The binder covered a stretch of beta strands and neighboring loops on a bacterial single-stranded DNA-binding protein, a surface mixing hydrophobic and charged side chains. It was an 88-residue minibinder that met this surface with its first and fourth helices. All structures and binding effects described here were computed rather than measured at the bench.

Target: MLNHIVLIGRLVADPDVRYTQSGIQVAKICLAVDRKFKNAAGERETDFINVVAWRKLAELLEKYMKKGRLIAVQGSLQSRKYQTKEGENRTAYEVQADEIKFLDWGDRPGSGGISSPPPHTDADVPPSSSPSSYPNEYPPAAAGPDTDDDLPF

Starting binder: SAYLEYGFEVLEWLVRQLKKMIESERRRRELEDLKEEMVRHMRRFARNGGSEADAERVFRRLMRKYGNVRVFANALYEVFMSMFRAAQ

Co-folded model of the target and the binder:
Amino acid sequence: MLNHIVLIGRLVADPDVRYTQSGIQVAKICLAVDRKFKNAAGERETDFINVVAWRKLAELLEKYMKKGRLIAVQGSLQSRKYQTKEGENRTAYEVQADEIKFLDWGDRPGSGGISSPPPHTDADVPPSSSPSSYPNEYPPAAAGPDTDDDLPF
Amino acid sequence: SAYLEYGFEVLEWLVRQLKKMIESERRRRELEDLKEEMVRHMRRFARNGGSEADAERVFRRLMRKYGNVRVFANALYEVFMSMFRAAQ
């Protein structure tokens, strides 16, 4: 089974950052993603895609993202059913972010001069804040000395 | 610069994501070759300078050369131009 979304677009507003009752940080952003081709009227259409990020990714969005910033997101498409106040059944779609890469570097207000962008880890396994499409019981020390991958330490 | 090296990491990440959408080994090899050429051009721009028009001309030439991956041109363009701006 496969659910893999990659988006490159600009934030239409500053991130909307909130906390759950248990104190978990969640951020919602909306990306303006221009379509490749113009429509019959000669206009380039824009899709507005809702993205949700949890924990560490939400913290990074709050700290480093503002309206208009260019960002790349890898995640999965999530559907949610709900009922309107008129009683109609509807489906909403959001992208749950697994990885975020900032594409506006250094030259913009708030980015700082020569300093590197803050995230240097892939969001697939962020240290503590990934919304999990992976089991959270994966132990940090499962990679022993005889694995093919780099040791976790 | 530190920004340019981050740009190379983003390019590498993008290529990994695009390869997940590709079954053709020919397209995968072209995408790797394209990545290497983009890096070489960016290092040249960082050393020697260049205009945005120069960078766009290079990108258009690369898309003609690597026609089998031109479907990804919009994504590749965004990362390429972000790297160019960081190389200034």

The first mutant combined Ala2Met and Trp13Arg, and predicted affinity fell sharply, with no reliable binding position found. The binder's Trp13 had lain against the target's Ala72, Gln74, Glu99 and Lys101 and hydrogen-bonded to Glu99, while Ala2 had no stable contact. Losing the broad ring was the likelier cause, though neither substitution was tested alone.

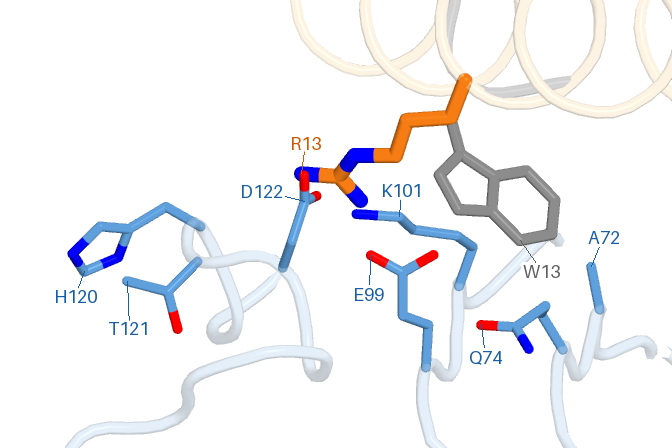
Trp13Arg laid onto the earlier pose near target Ala72, Gln74, Glu99 and Lys101, with the old side chain gray, the new one orange and target residues blue. Each close-up shows one of several predicted models, with close polar atoms joined by dashes; only those that persist from model to model count as bonds in the text.

Ala2Asn, again made in the starting design, left predicted affinity about level. The asparagine reached the target's Pro117, a new contact with no evident benefit.

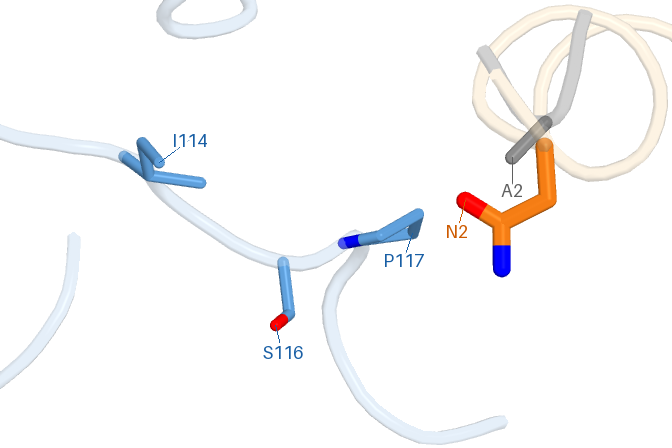
Ala2Asn beside target Ile114, Ser116 and Pro117.

With Glu78Asn, predicted affinity hardly moved. Both side chains rested against the target's Ile8, which suggested that this contact did not depend on a negative charge.

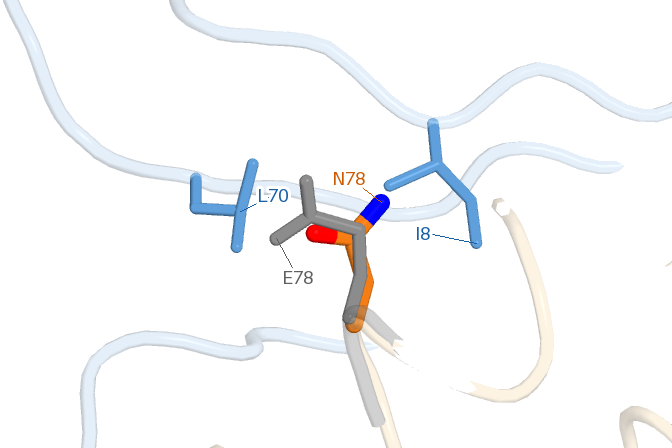
Glu78Asn near target Ile8 and Leu70.

Ala2His made no appreciable difference to predicted affinity. Like alanine, histidine found no lasting partner, and the binder's Tyr3 stopped resting against target Ser115.

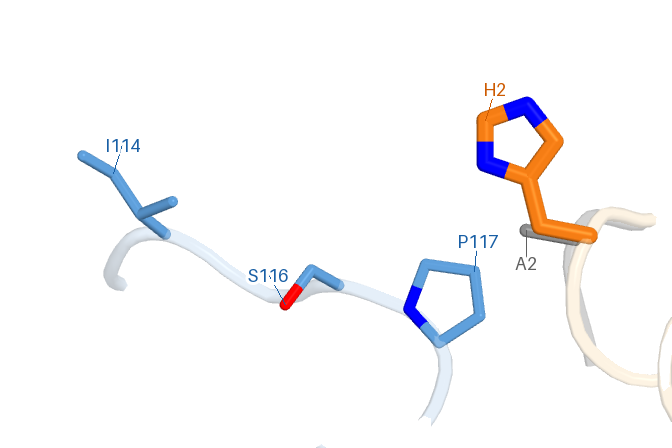
Ala2His with target Ile114, Ser116 and Pro117.

Pairing Tyr3Phe with Tyr6Arg kept predicted affinity roughly unchanged. Phe3 stayed against the target's Trp105 and Pro117 but, lacking a hydroxyl, lost the hydrogen bond to its Ser115 backbone. Arg6 traded a bond to the backbone of target Phe102 for one to Pro118 and reached His120, while the binder's Gln17 lost its bond to target Glu99. Gains and losses may have canceled.

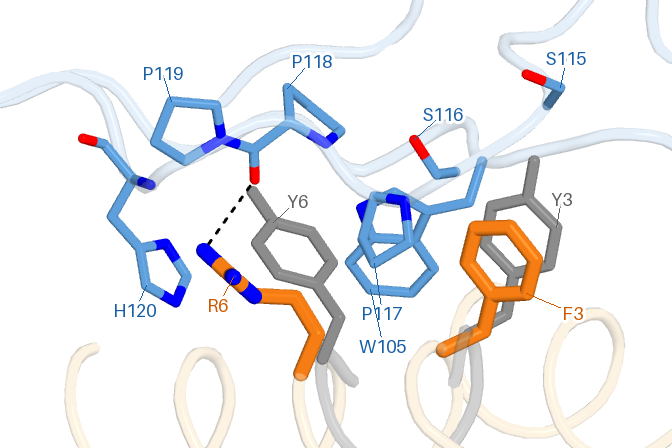
Tyr3Phe and Tyr6Arg near target Trp105, Pro117, Pro118 and His120.

After Lys20His, predicted affinity held steady. The histidine ring leaned on the target's His4, as the lysine chain had.

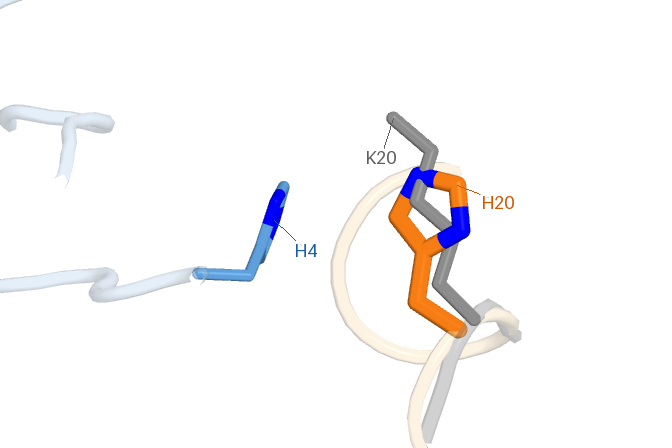
Lys20His next to target His4.

Ala75Leu and Ser82Ala came next, and predicted affinity rose steeply. Ala75 had only grazed the target's Ile8, whereas leucine settled against both Val6 and Ile8. Ala82 kept serine's contact with target Trp105 but gave up its hydrogen bond to the Leu103 backbone, and the binder's Tyr6 lost its bond to target Phe102. Burying more hydrophobic surface plausibly outweighed those losses, though the credit belonged to the pair. This became the best design so far.

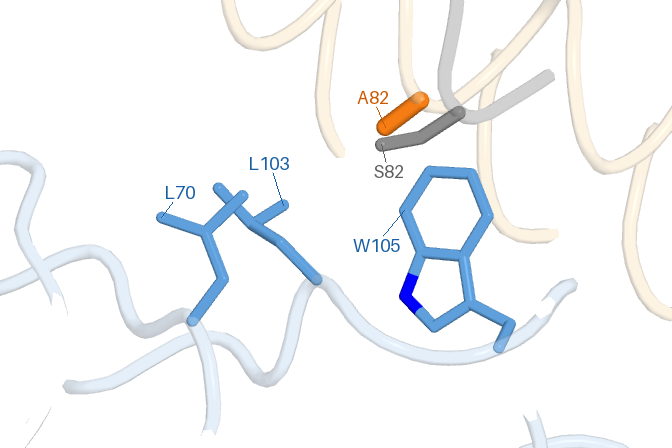
Ser82Ala near target Leu70, Leu103 and Trp105.

Adding Arg70Gln and Ala86Val to that design left predicted affinity much the same. The binder shifted, and position 70, previously without a regular partner, made a backbone hydrogen bond with target Lys36. Valine lay against target Trp105, as alanine had.

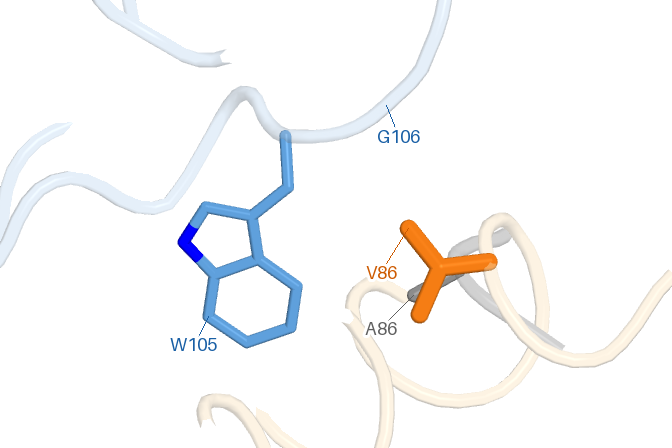
Ala86Val beside target Trp105 and Gly106.

With Gly7Leu and Val71Glu, predicted affinity rose. Gly7 had just brushed the target's Trp105, while Leu7 nestled against its Leu103. Neither residue at binder position 71 held a contact. As the binder repositioned, its Tyr3 left target Ser115 and Ser116 and bonded to the Leu103 backbone, its Tyr6 regained the Phe102 bond, and its Leu75 reached target Leu7. Leucine at position 7 may have added hydrophobic contact and steadied the helix, but it was not tested alone. Both substitutions were carried forward.

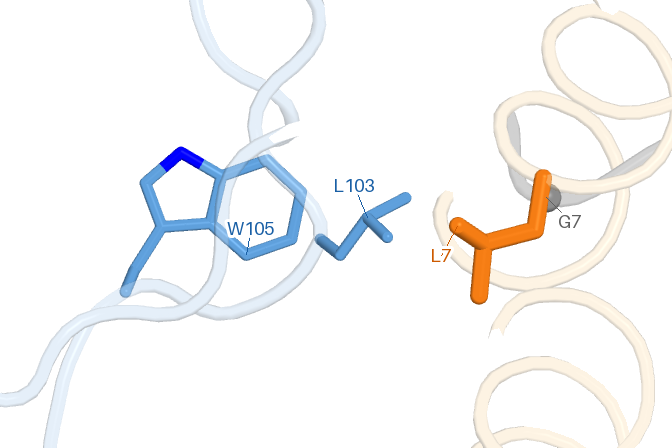
Gly7Leu near target Leu103 and Trp105.

Asn74Tyr together with Glu78Asp made predicted affinity fall a long way. Tyrosine kept asparagine's contact with target Lys36 and added Phe37 and Leu151, while Asp78 still met target Ile8. However, the binder moved, and its Leu75 lost touch with target Leu7. The bulky ring may have displaced the helix, though the shortened acid could also have contributed.

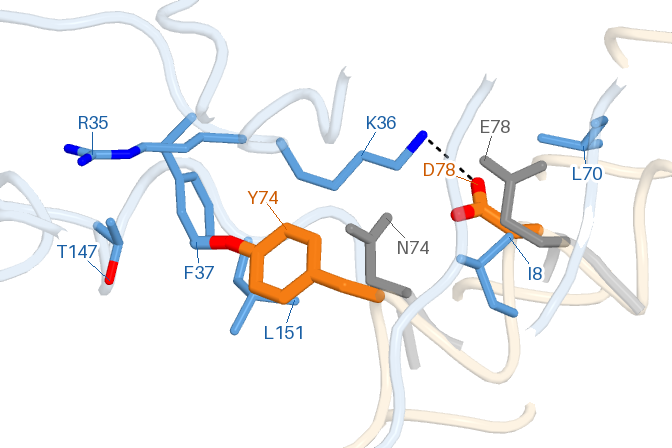
Asn74Tyr and Glu78Asp among target Ile8, Lys36, Phe37 and Leu151.

For Tyr6Phe with Leu7Ile, predicted affinity dropped heavily, and the binder could not be placed with confidence. Phenylalanine lacked the hydroxyl available for Tyr6's bond to target Phe102, and isoleucine's branch near the backbone may have fitted target Leu103 poorly. These explanations were tentative, especially since an earlier design had improved while losing that bond.

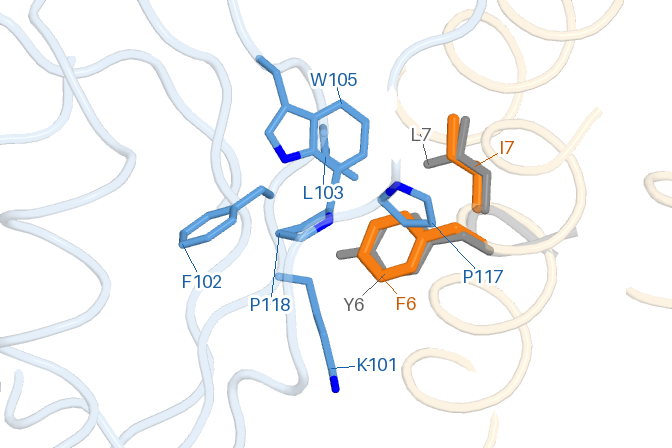
Tyr6Phe and Leu7Ile laid onto the earlier pose near target Phe102, Leu103 and Trp105.

Ala82Leu plus Arg85Glu produced no real change in predicted affinity. Leucine turned a marginal contact with target Leu103 into a fuller one that included Leu70. Glu85 made a backbone hydrogen bond with target Arg108, where arginine had skimmed Gly110 and Ser111. Perhaps offsetting this, the binder's Val10 and Gln17 lost contact with target Lys101 and Val6, respectively.

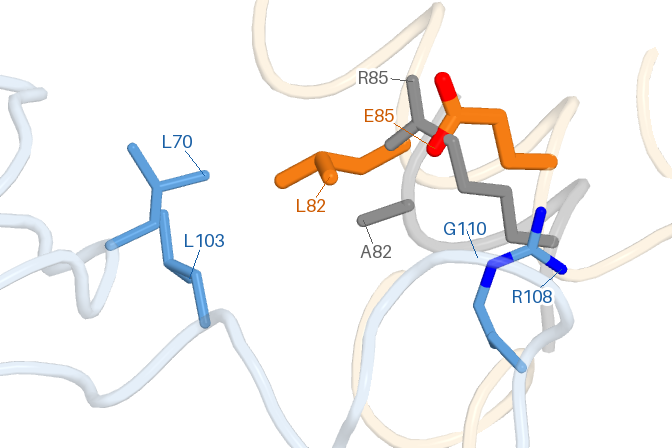
Ala82Leu and Arg85Glu near target Leu70, Leu103 and Arg108.

Lys20Ala lowered predicted affinity. Lysine had lightly touched the target's Leu2 and His4, but alanine held neither, and the binder's Gln17 no longer rested against His4. Since histidine had been tolerated here, reach seemed to matter more than charge.

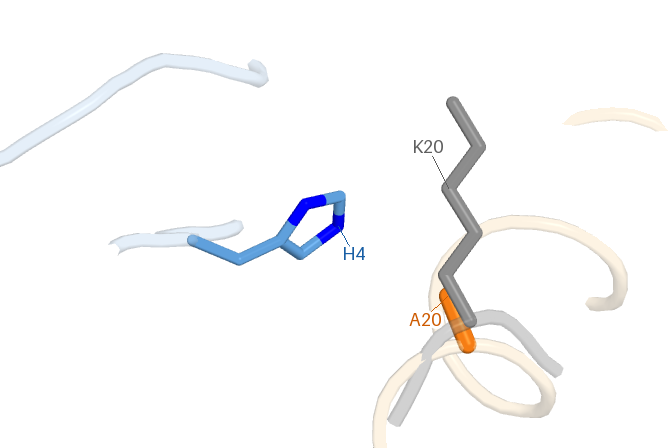
Lys20Ala next to target His4.

When Leu75Tyr was combined with Gln88Ile, predicted affinity fell. Tyrosine kept the target's Val6 and Ile8 and hydrogen-bonded to the Val6 backbone, but lost target Leu7. The binder's Val79 gained target Leu103, while its Gln17 slipped off target His4. Position 88 had no stable contact either way, so the larger, more polar ring at 75 was the likelier problem.

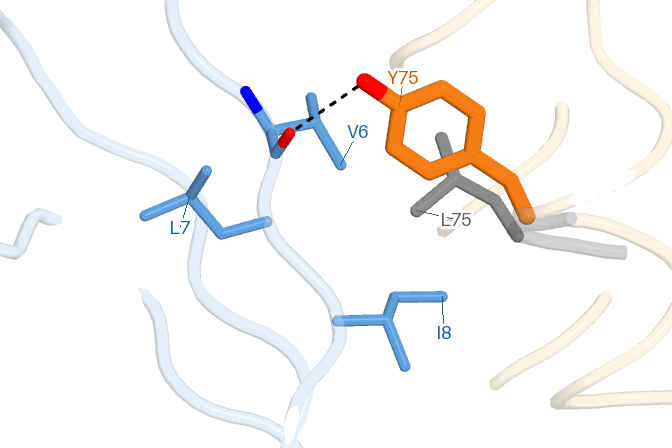
Leu75Tyr against target Val6, Leu7 and Ile8.

Tyr3Phe, this time alone, raised predicted affinity. Tyrosine had touched target Trp105 and bonded to the Leu103 backbone. Phenylalanine gave up that bond but lay against Leu103, Asp104, Trp105 and Pro118. The binder's Ala2, Tyr77 and Val79 also gained contacts with target Pro117, Phe37 and Leu103, respectively. Removing the hydroxyl may have let the ring settle more snugly, and the earlier neutral result had involved Tyr6Arg and a different background. This was now the best design so far.

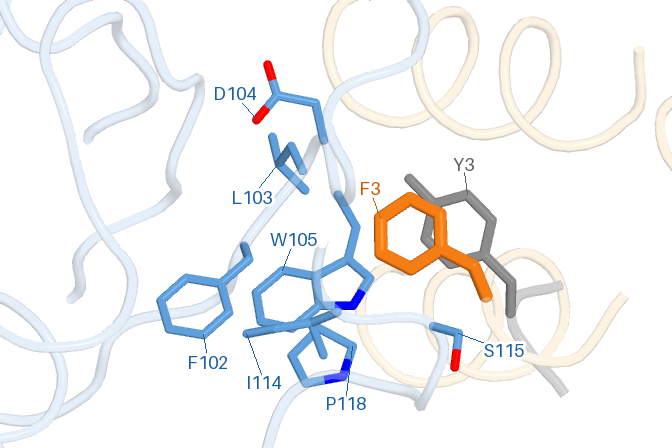
Tyr3Phe among target Leu103, Asp104, Trp105 and Pro118.

Val79Ile with Arg85Trp left predicted affinity about where it was. Isoleucine kept valine's contact with target Leu103. Tryptophan removed a positive charge near target Arg10 but found no partner. The binder shifted, and its Ala2, Gln17 and Ala82 lost contacts, possibly canceling any relief from repulsion.

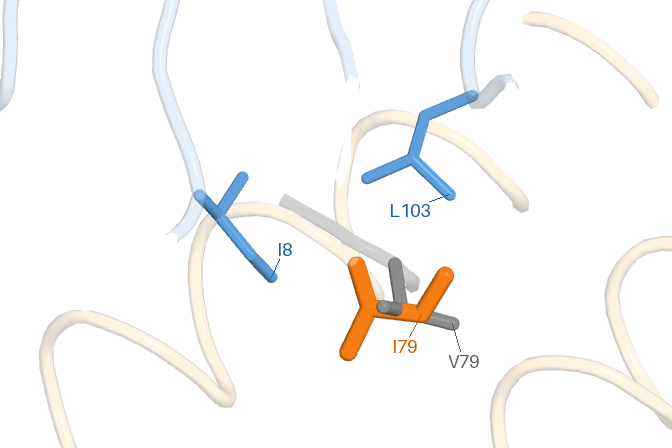
Val79Ile near target Ile8 and Leu103.

The best design overall carried Tyr3Phe, Gly7Leu, Val71Glu, Ala75Leu and Ser82Ala. Its predicted affinity was far above the starting design's, and its interface was modeled with confidence.

Final binder: SAFLEYLFEVLEWLVRQLKKMIESERRRRELEDLKEEMVRHMRRFARNGGSEADAERVFRRLMRKYGNVREFANLLYEVFMAMFRAAQ

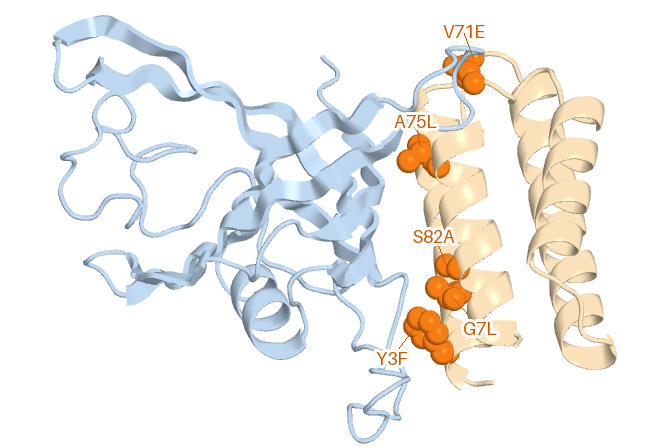
The final complex, with the target pale blue, the binder pale orange and side chains that differ from the start as orange spheres.

The predictions favored well-fitted hydrophobic side chains at two patches. Binder Leu75 covered the target's Val6, Leu7 and Ile8, while binder Phe3, Leu7, Val79 and Ala82 gathered around target Leu103. Of the retained substitutions, only Tyr3Phe was shown to help by itself.

Around those patches, the favored design kept the broad ring of Trp13 over target Ala72, Gln74, Glu99 and Lys101, the hydroxyl-bearing Tyr6 at the target's Phe102 backbone, and a compact, polar Asn74 bonded to the target's Lys36 and Phe37 backbone. Binder Gln17 hydrogen-bonded to target His4, and position 20 appeared to need enough length to reach that same residue.

The predictions argued against alanine at binder position 20 and, with less certainty because they came in pairs, against arginine at 13, tyrosine at 74 or 75, and Phe6 combined with Ile7. Extra contacts did not guarantee higher predicted affinity, particularly when existing hydrophobic contacts were lost in exchange.